Client: A phenylalanine sits in the middle of this site, with several binder side chains gathered around it. The target is a DNA polymerase beta-like N-terminal domain-containing protein from Thermotogae, possibly just one domain of it.

The target sequence is: MENRKEKKASKRELSESFILLARLLEILRENPFKIRTYRFAARMIRNLPNETLTVRDIEELGKIKGIGKAIVKKSLEFLEKGEIGKLTEVKASFPDPILKLAIETKLPSKVIAVLWKDYDITTPEGILEFINNFKEVLKITESEKRKIKALFI

The starting design, a 67-residue minibinder, is: VKKFIKRLAKKFAKNDSDSAAEILKKMAKSLRKYFKENGLNDEDDFHFYLFQAAVGVAYLLRKRRQQ

This is the structural model for those sequences.
Amino acid sequence: MENRKEKKASKRELSESFILLARLLEILRENPFKIRTYRFAARMIRNLPNETLTVRDIEELGKIKGIGKAIVKKSLEFLEKGEIGKLTEVKASFPDPILKLAIETKLPSKVIAVLWKDYDITTPEGILEFINNFKEVLKITESEKRKIKALFI
Amino acid sequence: VKKFIKRLAKKFAKNDSDSAAEILKKMAKSLRKYFKENGLNDEDDFHFYLFQAAVGVAYLLRKRRQQ
Repeated sequence: MENRKEKKASKRELSESFILLARLLEILRENPFKIRTYRFAARMIRNLPNETLTVRDIEELGKIKGIGKAIVKKSLEFLEKGEIGKLTEVKASFPDPILKLAIETKLPSKVIAVLWKDYDITTPEGILEFINNFKEVLKITESEKRKIKALFI
Repeated sequence: VKKFIKRLAKKFAKNDSDSAAEILKKMAKSLRKYFKENGLNDEDDFHFYLFQAAVGVAYLLRKRRQQ
């Protein structure tokens, strides 16, 4: 039996998926225009009136200037499958400790990029060694510092 | 600036006698001198470059231990 009933998705989860995609691409030092487009999409999705999104809601999203067919396609993919395929692909390209930092902390993307892309510090041991020795150069709260240390204990 | 940051990290990665806090203090002093000599005064840039130098020291120390 083919189920054509209306697919539904959390507005918040879709918006957060685009925010994370933009953040991961920023760590990869990808095209800034693409990154801004995903962040704009996340903001427009969050501004939609309904907390639960349908195909119609995503089609209406596509009428917003600056929301192109690529965003609509990714949003429909999320509605159907519960994930954005591009985000899953990008996640798979990250070392697990770097991905944990990106998802679970508020460290600036440029900081994470320096650790990974400039110095290949991608292991829990390397990250913890840096934090233990040089945390003073991280301009973050004490709560965030404790969170980072807890991720890798 | 990139080459200076790399040289700064190399210099202080050879420092076995100072604590990490003392190394940071000395690197900051050197970076302040570089900023002054080159007409630089952006404090956010200063803190980010100091961070980059610190990561460079950590990288070089780990690299030596793995050899």

How do they fit together?

Consultant: That phenylalanine is the target's F130, on a mostly helical surface that also offers V111, V114, L115, Y119, F134 and V137. The binder's third helix lies across them, with F51, A54 and V55 meeting F130 and R65 forming a salt bridge to the target's E129. The second helix contributes A20 and L24. All structures and outcomes here are computed, so each verdict reflects how a predicted interface scores, with no experiment behind it.

Client: How does the binder substitution M27G fare?

Consultant: It is far inferior to the starting design by the score. M27, in the second helix, has no steady contact with the target, yet with glycine there the complex cannot be placed reliably. Glycine removes the side chain and loosens helices, so the damage may be to the binder's own fold.

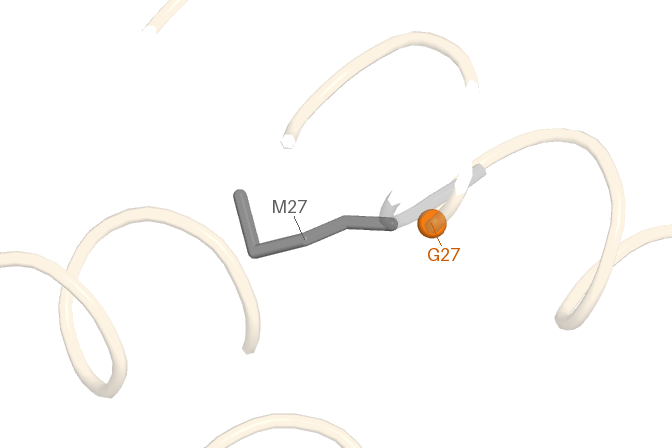
M27G is shown with no target residue near enough to draw; in the close-ups, old side chains are gray, new ones orange and target residues blue. Each close-up shows one of several predicted models, with close polar atoms joined by dashes; the discussion ignores those that don't recur across predictions.

Client: What about V55I, in the third helix?

Consultant: By the score, this candidate is far inferior to the start. V55 nestles against the target's V114, L115, Y119 and F130, while the isoleucine version has no dependable docking arrangement. An extra carbon may be more than this particular set of neighbours can accommodate.

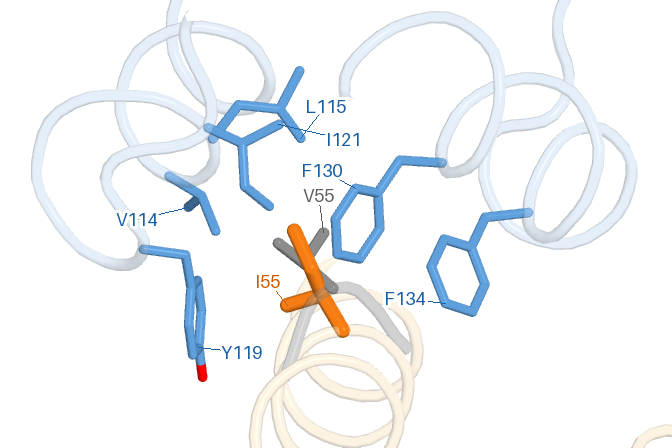
V55I is shown with the target's V114, L115, Y119, I121, F130 and F134.

Client: And F48P?

Consultant: The score rates it far inferior. The binder's F48 rests against K110 and V114 of the target, and with proline the prediction settles on no clear complex. Proline removes the aromatic ring and cannot donate a backbone hydrogen bond, so it probably disturbs the third helix too.

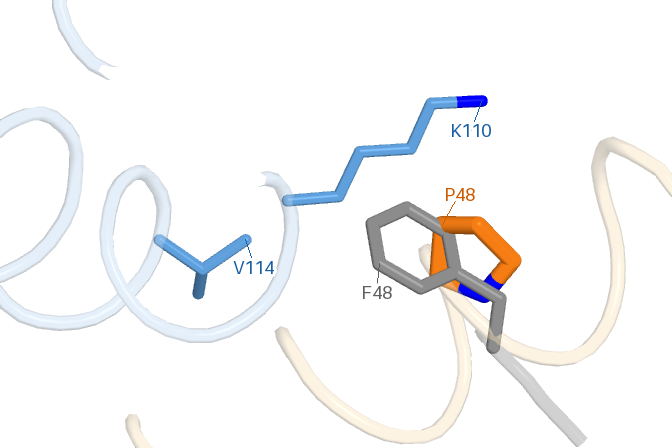
F48P is shown beside the target's K110 and V114.

Client: What happens with R62L?

Consultant: It comes out inferior by the score. R62, late in the third helix, lies against the target's G126, and the leucine candidate's placement is uncertain. With the acidic E125 and E129 in that part of the target, a long, positive side chain plausibly suits it better than a short, greasy one.

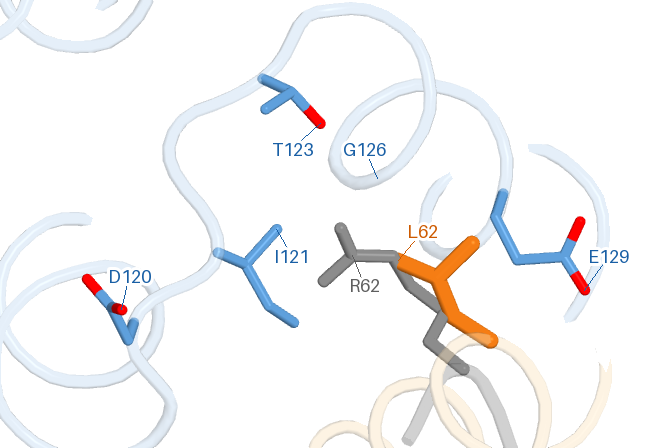
R62L is shown with the target's D120, I121, T123, G126 and E129.

Client: How does F48Y compare?

Consultant: It is far inferior by the score, so the starting design remains the current lead. Phenylalanine's contacts with the target's K110 and V114 give way to an unreliable arrangement. Tyrosine adds only a hydroxyl, which may be awkward to fit or bury, though the contacts do not reveal the cause.

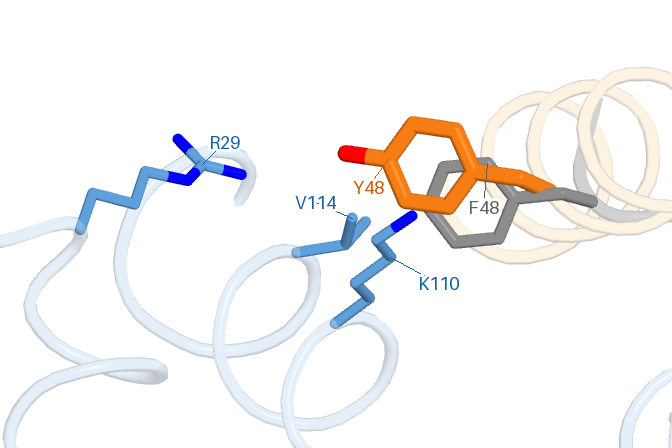
F48Y is shown with the target's R29, K110 and V114.

Client: What does F51L do?

Consultant: The score marks it inferior. The binder's F51 reaches the target's V111, V114, F130, V137 and L138, whereas leucine lets go of V114 and L138. Hydrogen bonds appear from the binder's Q52 to D118 and Y119, and from its R62 to T123. However, the binder's A20, L50 and A54 lose touch with F134, V137 and F130, respectively. The new polar contacts apparently do not repay the lost nonpolar packing.

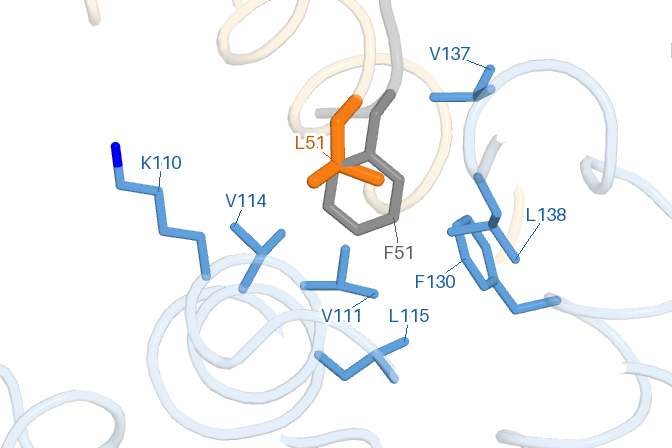
F51L is shown among the target's K110, V111, V114, L115, F130, V137 and L138.

Client: And R65K?

Consultant: The score is about level, and the substitution is not kept. Lysine, near the binder's tail, makes the same salt bridge to the target's E129 as arginine does. Either positive group seems able to do that job.

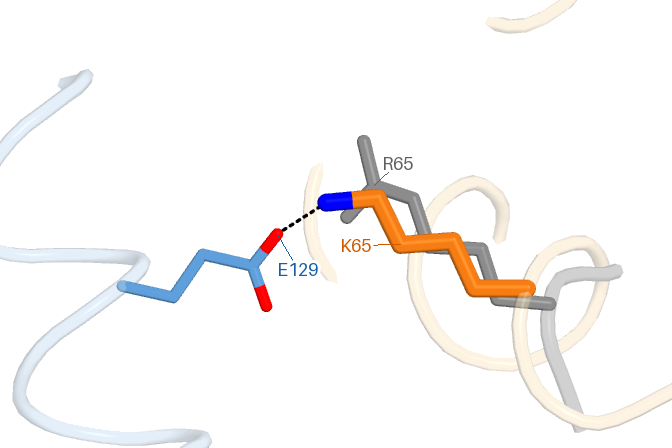
R65K is shown beside the target's E129.

Client: What about F51I?

Consultant: This candidate is superior by the score and becomes the current lead. Isoleucine holds the target's V111, V137 and L138 while giving up V114 and F130. Elsewhere, the binder's H47 gains a hydrogen bond to the V137 backbone, its A58 meets F130 as A54 leaves it, and its R62 reaches E125. Leucine is the same size and scores worse, so shape probably matters: branching close to the backbone may let the helix seat differently.

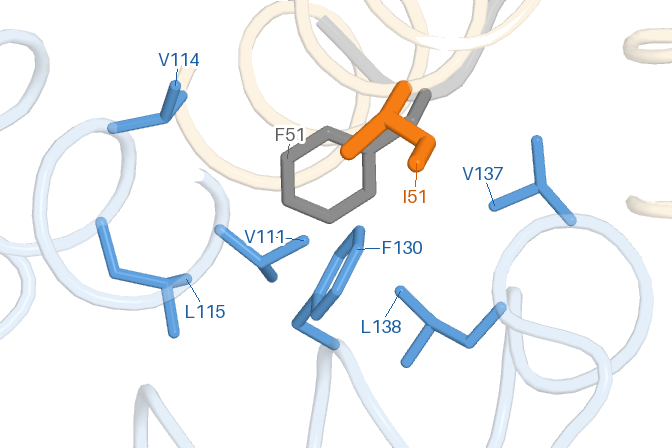
F51I is shown among the target's V111, V114, L115, F130, V137 and L138.

Client: With I51 in place, how does A20N fare?

Consultant: It is inferior to the current lead by the score. A20, in the second helix, touches the target's N133 and F134. Asparagine retains both and adds a hydrogen bond to N133, so the contacts alone do not explain the drop. The cost of shedding water from the amide, or its weaker helix preference, could offset the bond.

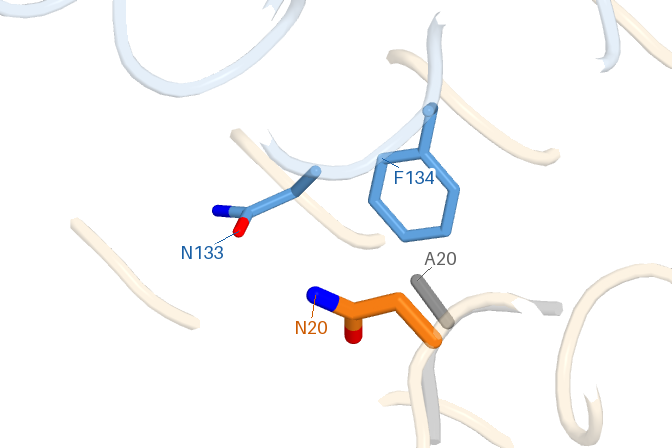
A20N is shown beside the target's N133 and F134.

Client: What is the result for L50I?

Consultant: The score puts it far inferior to the current lead. The binder's L50 leans on the target's V137, and with isoleucine no trustworthy complex emerges. The two residues are equally large and both nonpolar, which suggests that this spot in the third helix is sensitive to where the side chain branches.

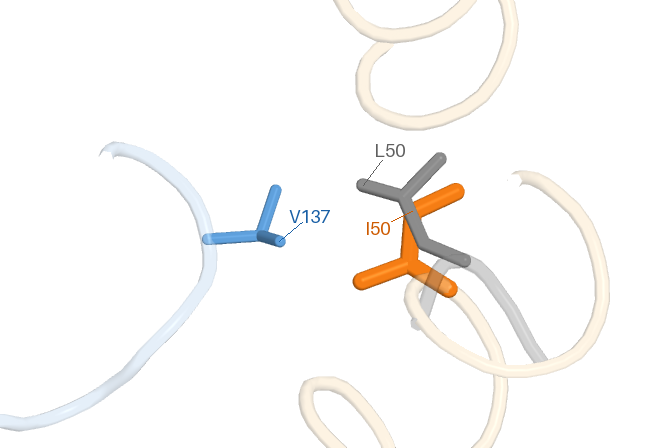
L50I is shown beside the target's V137.

Client: And Y59F?

Consultant: It roughly ties by the score, so tyrosine stays. In the current lead, Y59 of the third helix lies against the target's Y119 and I121, and phenylalanine does the same. The hydroxyl appears to add little.

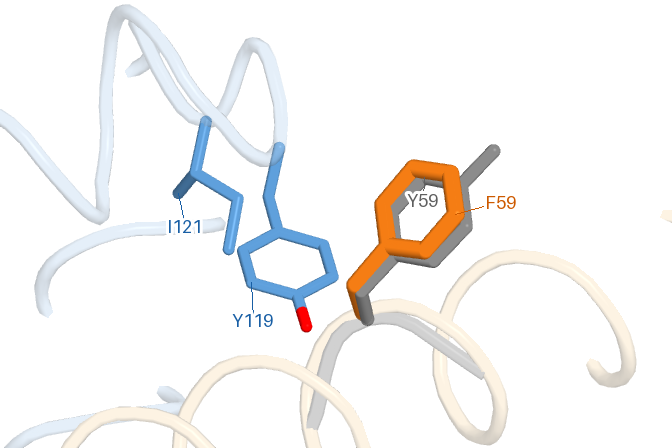
Y59F is shown with the target's Y119 and I121.

Client: What does V55I do on the current lead?

Consultant: Here it is superior by the score, and it is carried forward alongside I51. Isoleucine meets the same target residues as valine, namely V114, L115, Y119 and F130, presumably filling the space more snugly. The earlier V55I candidate differs only in having F51, one helical turn away. The smaller I51 may leave room for the extra carbon, so a verdict on one position can depend on its neighbour.

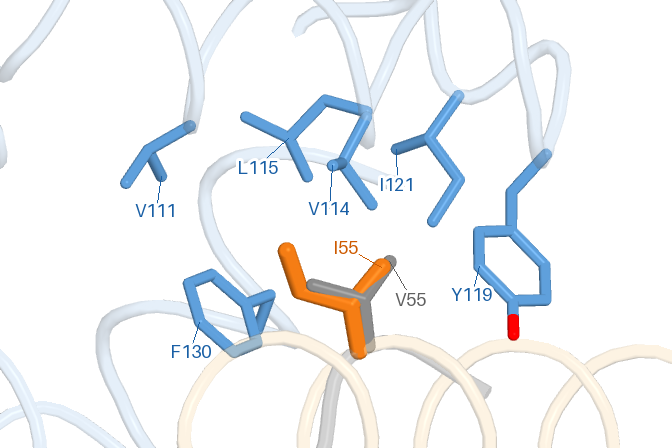
V55I is shown among the target's V111, V114, L115, Y119, I121 and F130.

Client: How about A58Y?

Consultant: The score ranks it superior, making this candidate the current lead. A58, in the third helix, touches only the target's F130 and F134. Tyrosine keeps those, extends to I121, G126 and E129, and hydrogen bonds to E129 and the G126 backbone. The binder's A54 also regains F130, although its V57 loses F134 and its R62 loses a salt bridge to E129. The likely benefit is a ring that covers nonpolar surface while delivering its hydroxyl to polar partners.

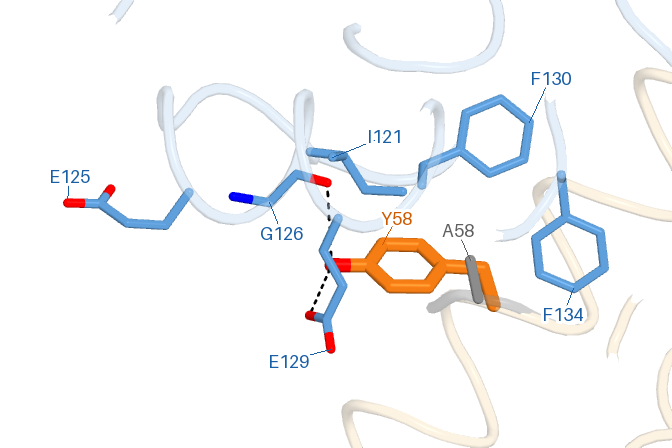
A58Y is shown with the target's I121, E125, G126, E129, F130 and F134.

Client: What comes of K33E?

Consultant: The score hardly moves, and the current lead stands. Neither lysine nor glutamate at this position in the second helix has a lasting contact with the target. That probably explains why even a charge reversal is tolerated.

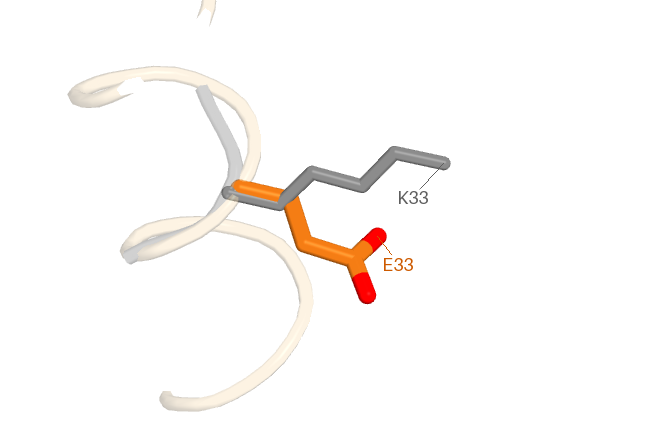
K33E is shown with no target residue near enough to draw.

Client: And A20N, now that I55 and Y58 are present?

Consultant: It is about even with the current lead by the score and is not adopted. Alanine touches the target's N133 and F134. Asparagine stays against F134 and hydrogen bonds to both the side chain and backbone of N133, while the binder's V57 regains F134. The earlier penalty is gone, but in neither setting do the added hydrogen bonds bring an advantage.

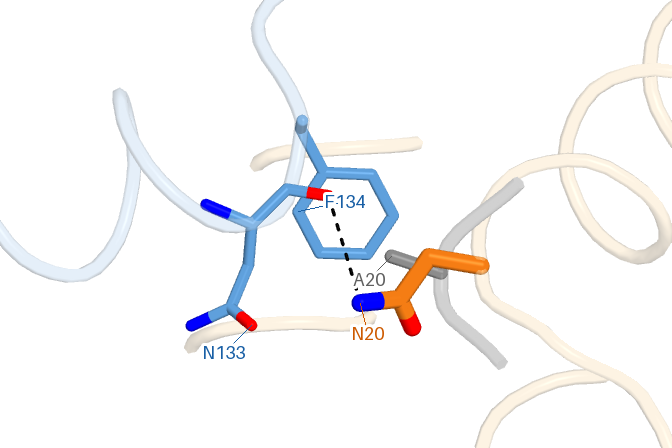
A20N is shown with the target's N133 and F134.

Client: What does Y59A do?

Consultant: By the score it is essentially unchanged, so Y59 remains. Alanine still touches the target's Y119, as tyrosine does, and the binder's R62 picks up a hydrogen bond to T123. In this design even the ring seems dispensable, although that new bond could mask a small loss.

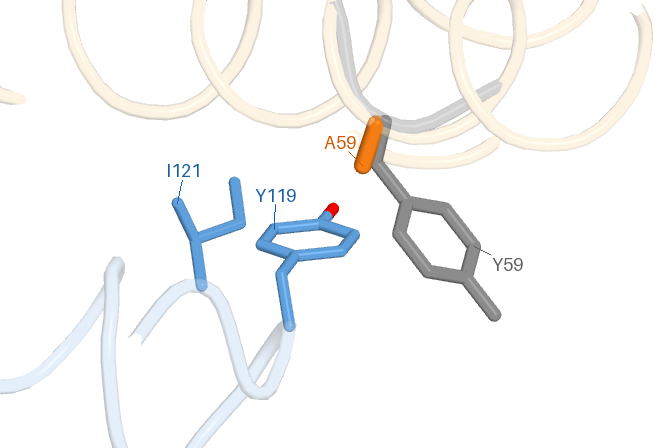
Y59A is shown beside the target's Y119 and I121.

Client: How does M27G fare on the current lead?

Consultant: It is far inferior by the score. M27 again has no steady hold on the target, and glycine again leaves the complex without a reliable arrangement. The improved interface does not rescue it, consistent with a role for methionine in supporting the binder's fold.

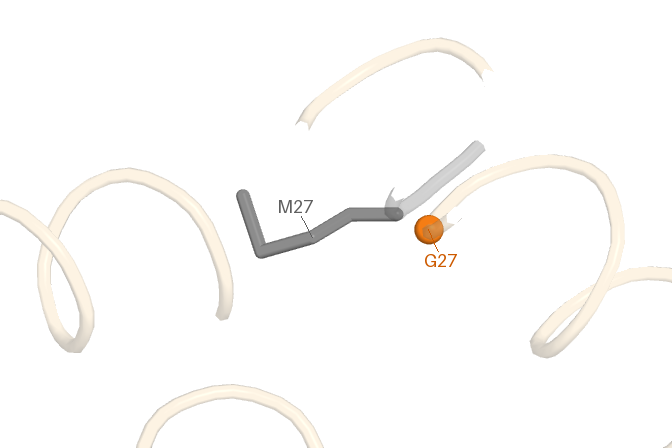
M27G is shown with no target residue close enough to appear.

Client: Which design is best overall?

Consultant: The candidate carrying F51I, V55I and A58Y is far superior to the start by the score, and its interface is predicted with confidence.

Its sequence is: VKKFIKRLAKKFAKNDSDSAAEILKKMAKSLRKYFKENGLNDEDDFHFYLIQAAIGVYYLLRKRRQQ

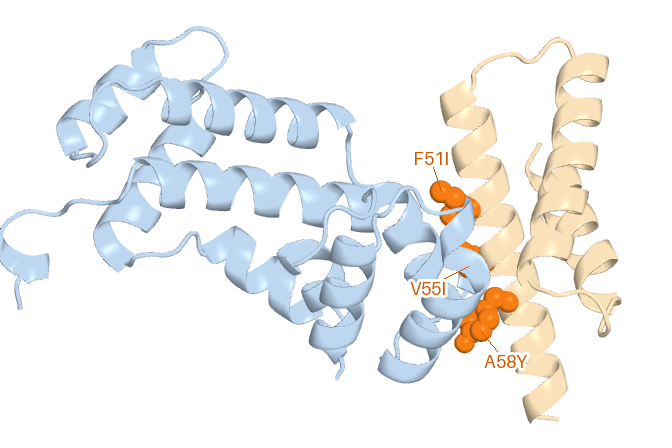
The whole final complex is shown with the target in pale blue, the binder in pale orange and the side chains that differ from the start as orange spheres.

Client: So what does this target want from a binder?

Consultant: The predictions favor a helix that lays closely fitted nonpolar side chains across the target's hydrophobic patch. At binder position 51 they prefer isoleucine, against V111 and V137. At 55 they prefer isoleucine against V114, L115, Y119 and F130, provided that I51 accompanies it. At 58 they favor tyrosine, with its ring on F130 and F134 and hydrogen bonds to G126 and E129.

Around that core, they support keeping the binder's F48 against K110 and V114, its L50 against V137, and a positive residue at 65 opposite E129. The binder's H47 bonds to the V137 backbone and its L24 covers F134 and V137, though neither is varied here. Alanine suffices at 20, and positions 33 and 59 tolerate the substitutions tried.

In the settings tried, the predictions disfavor glycine at 27, proline or tyrosine at 48, isoleucine at 50, leucine at 51 or 62, and I55 beside F51. They reward shapes that fit together, and an extra hydrogen bond alone is no assurance of stronger predicted binding.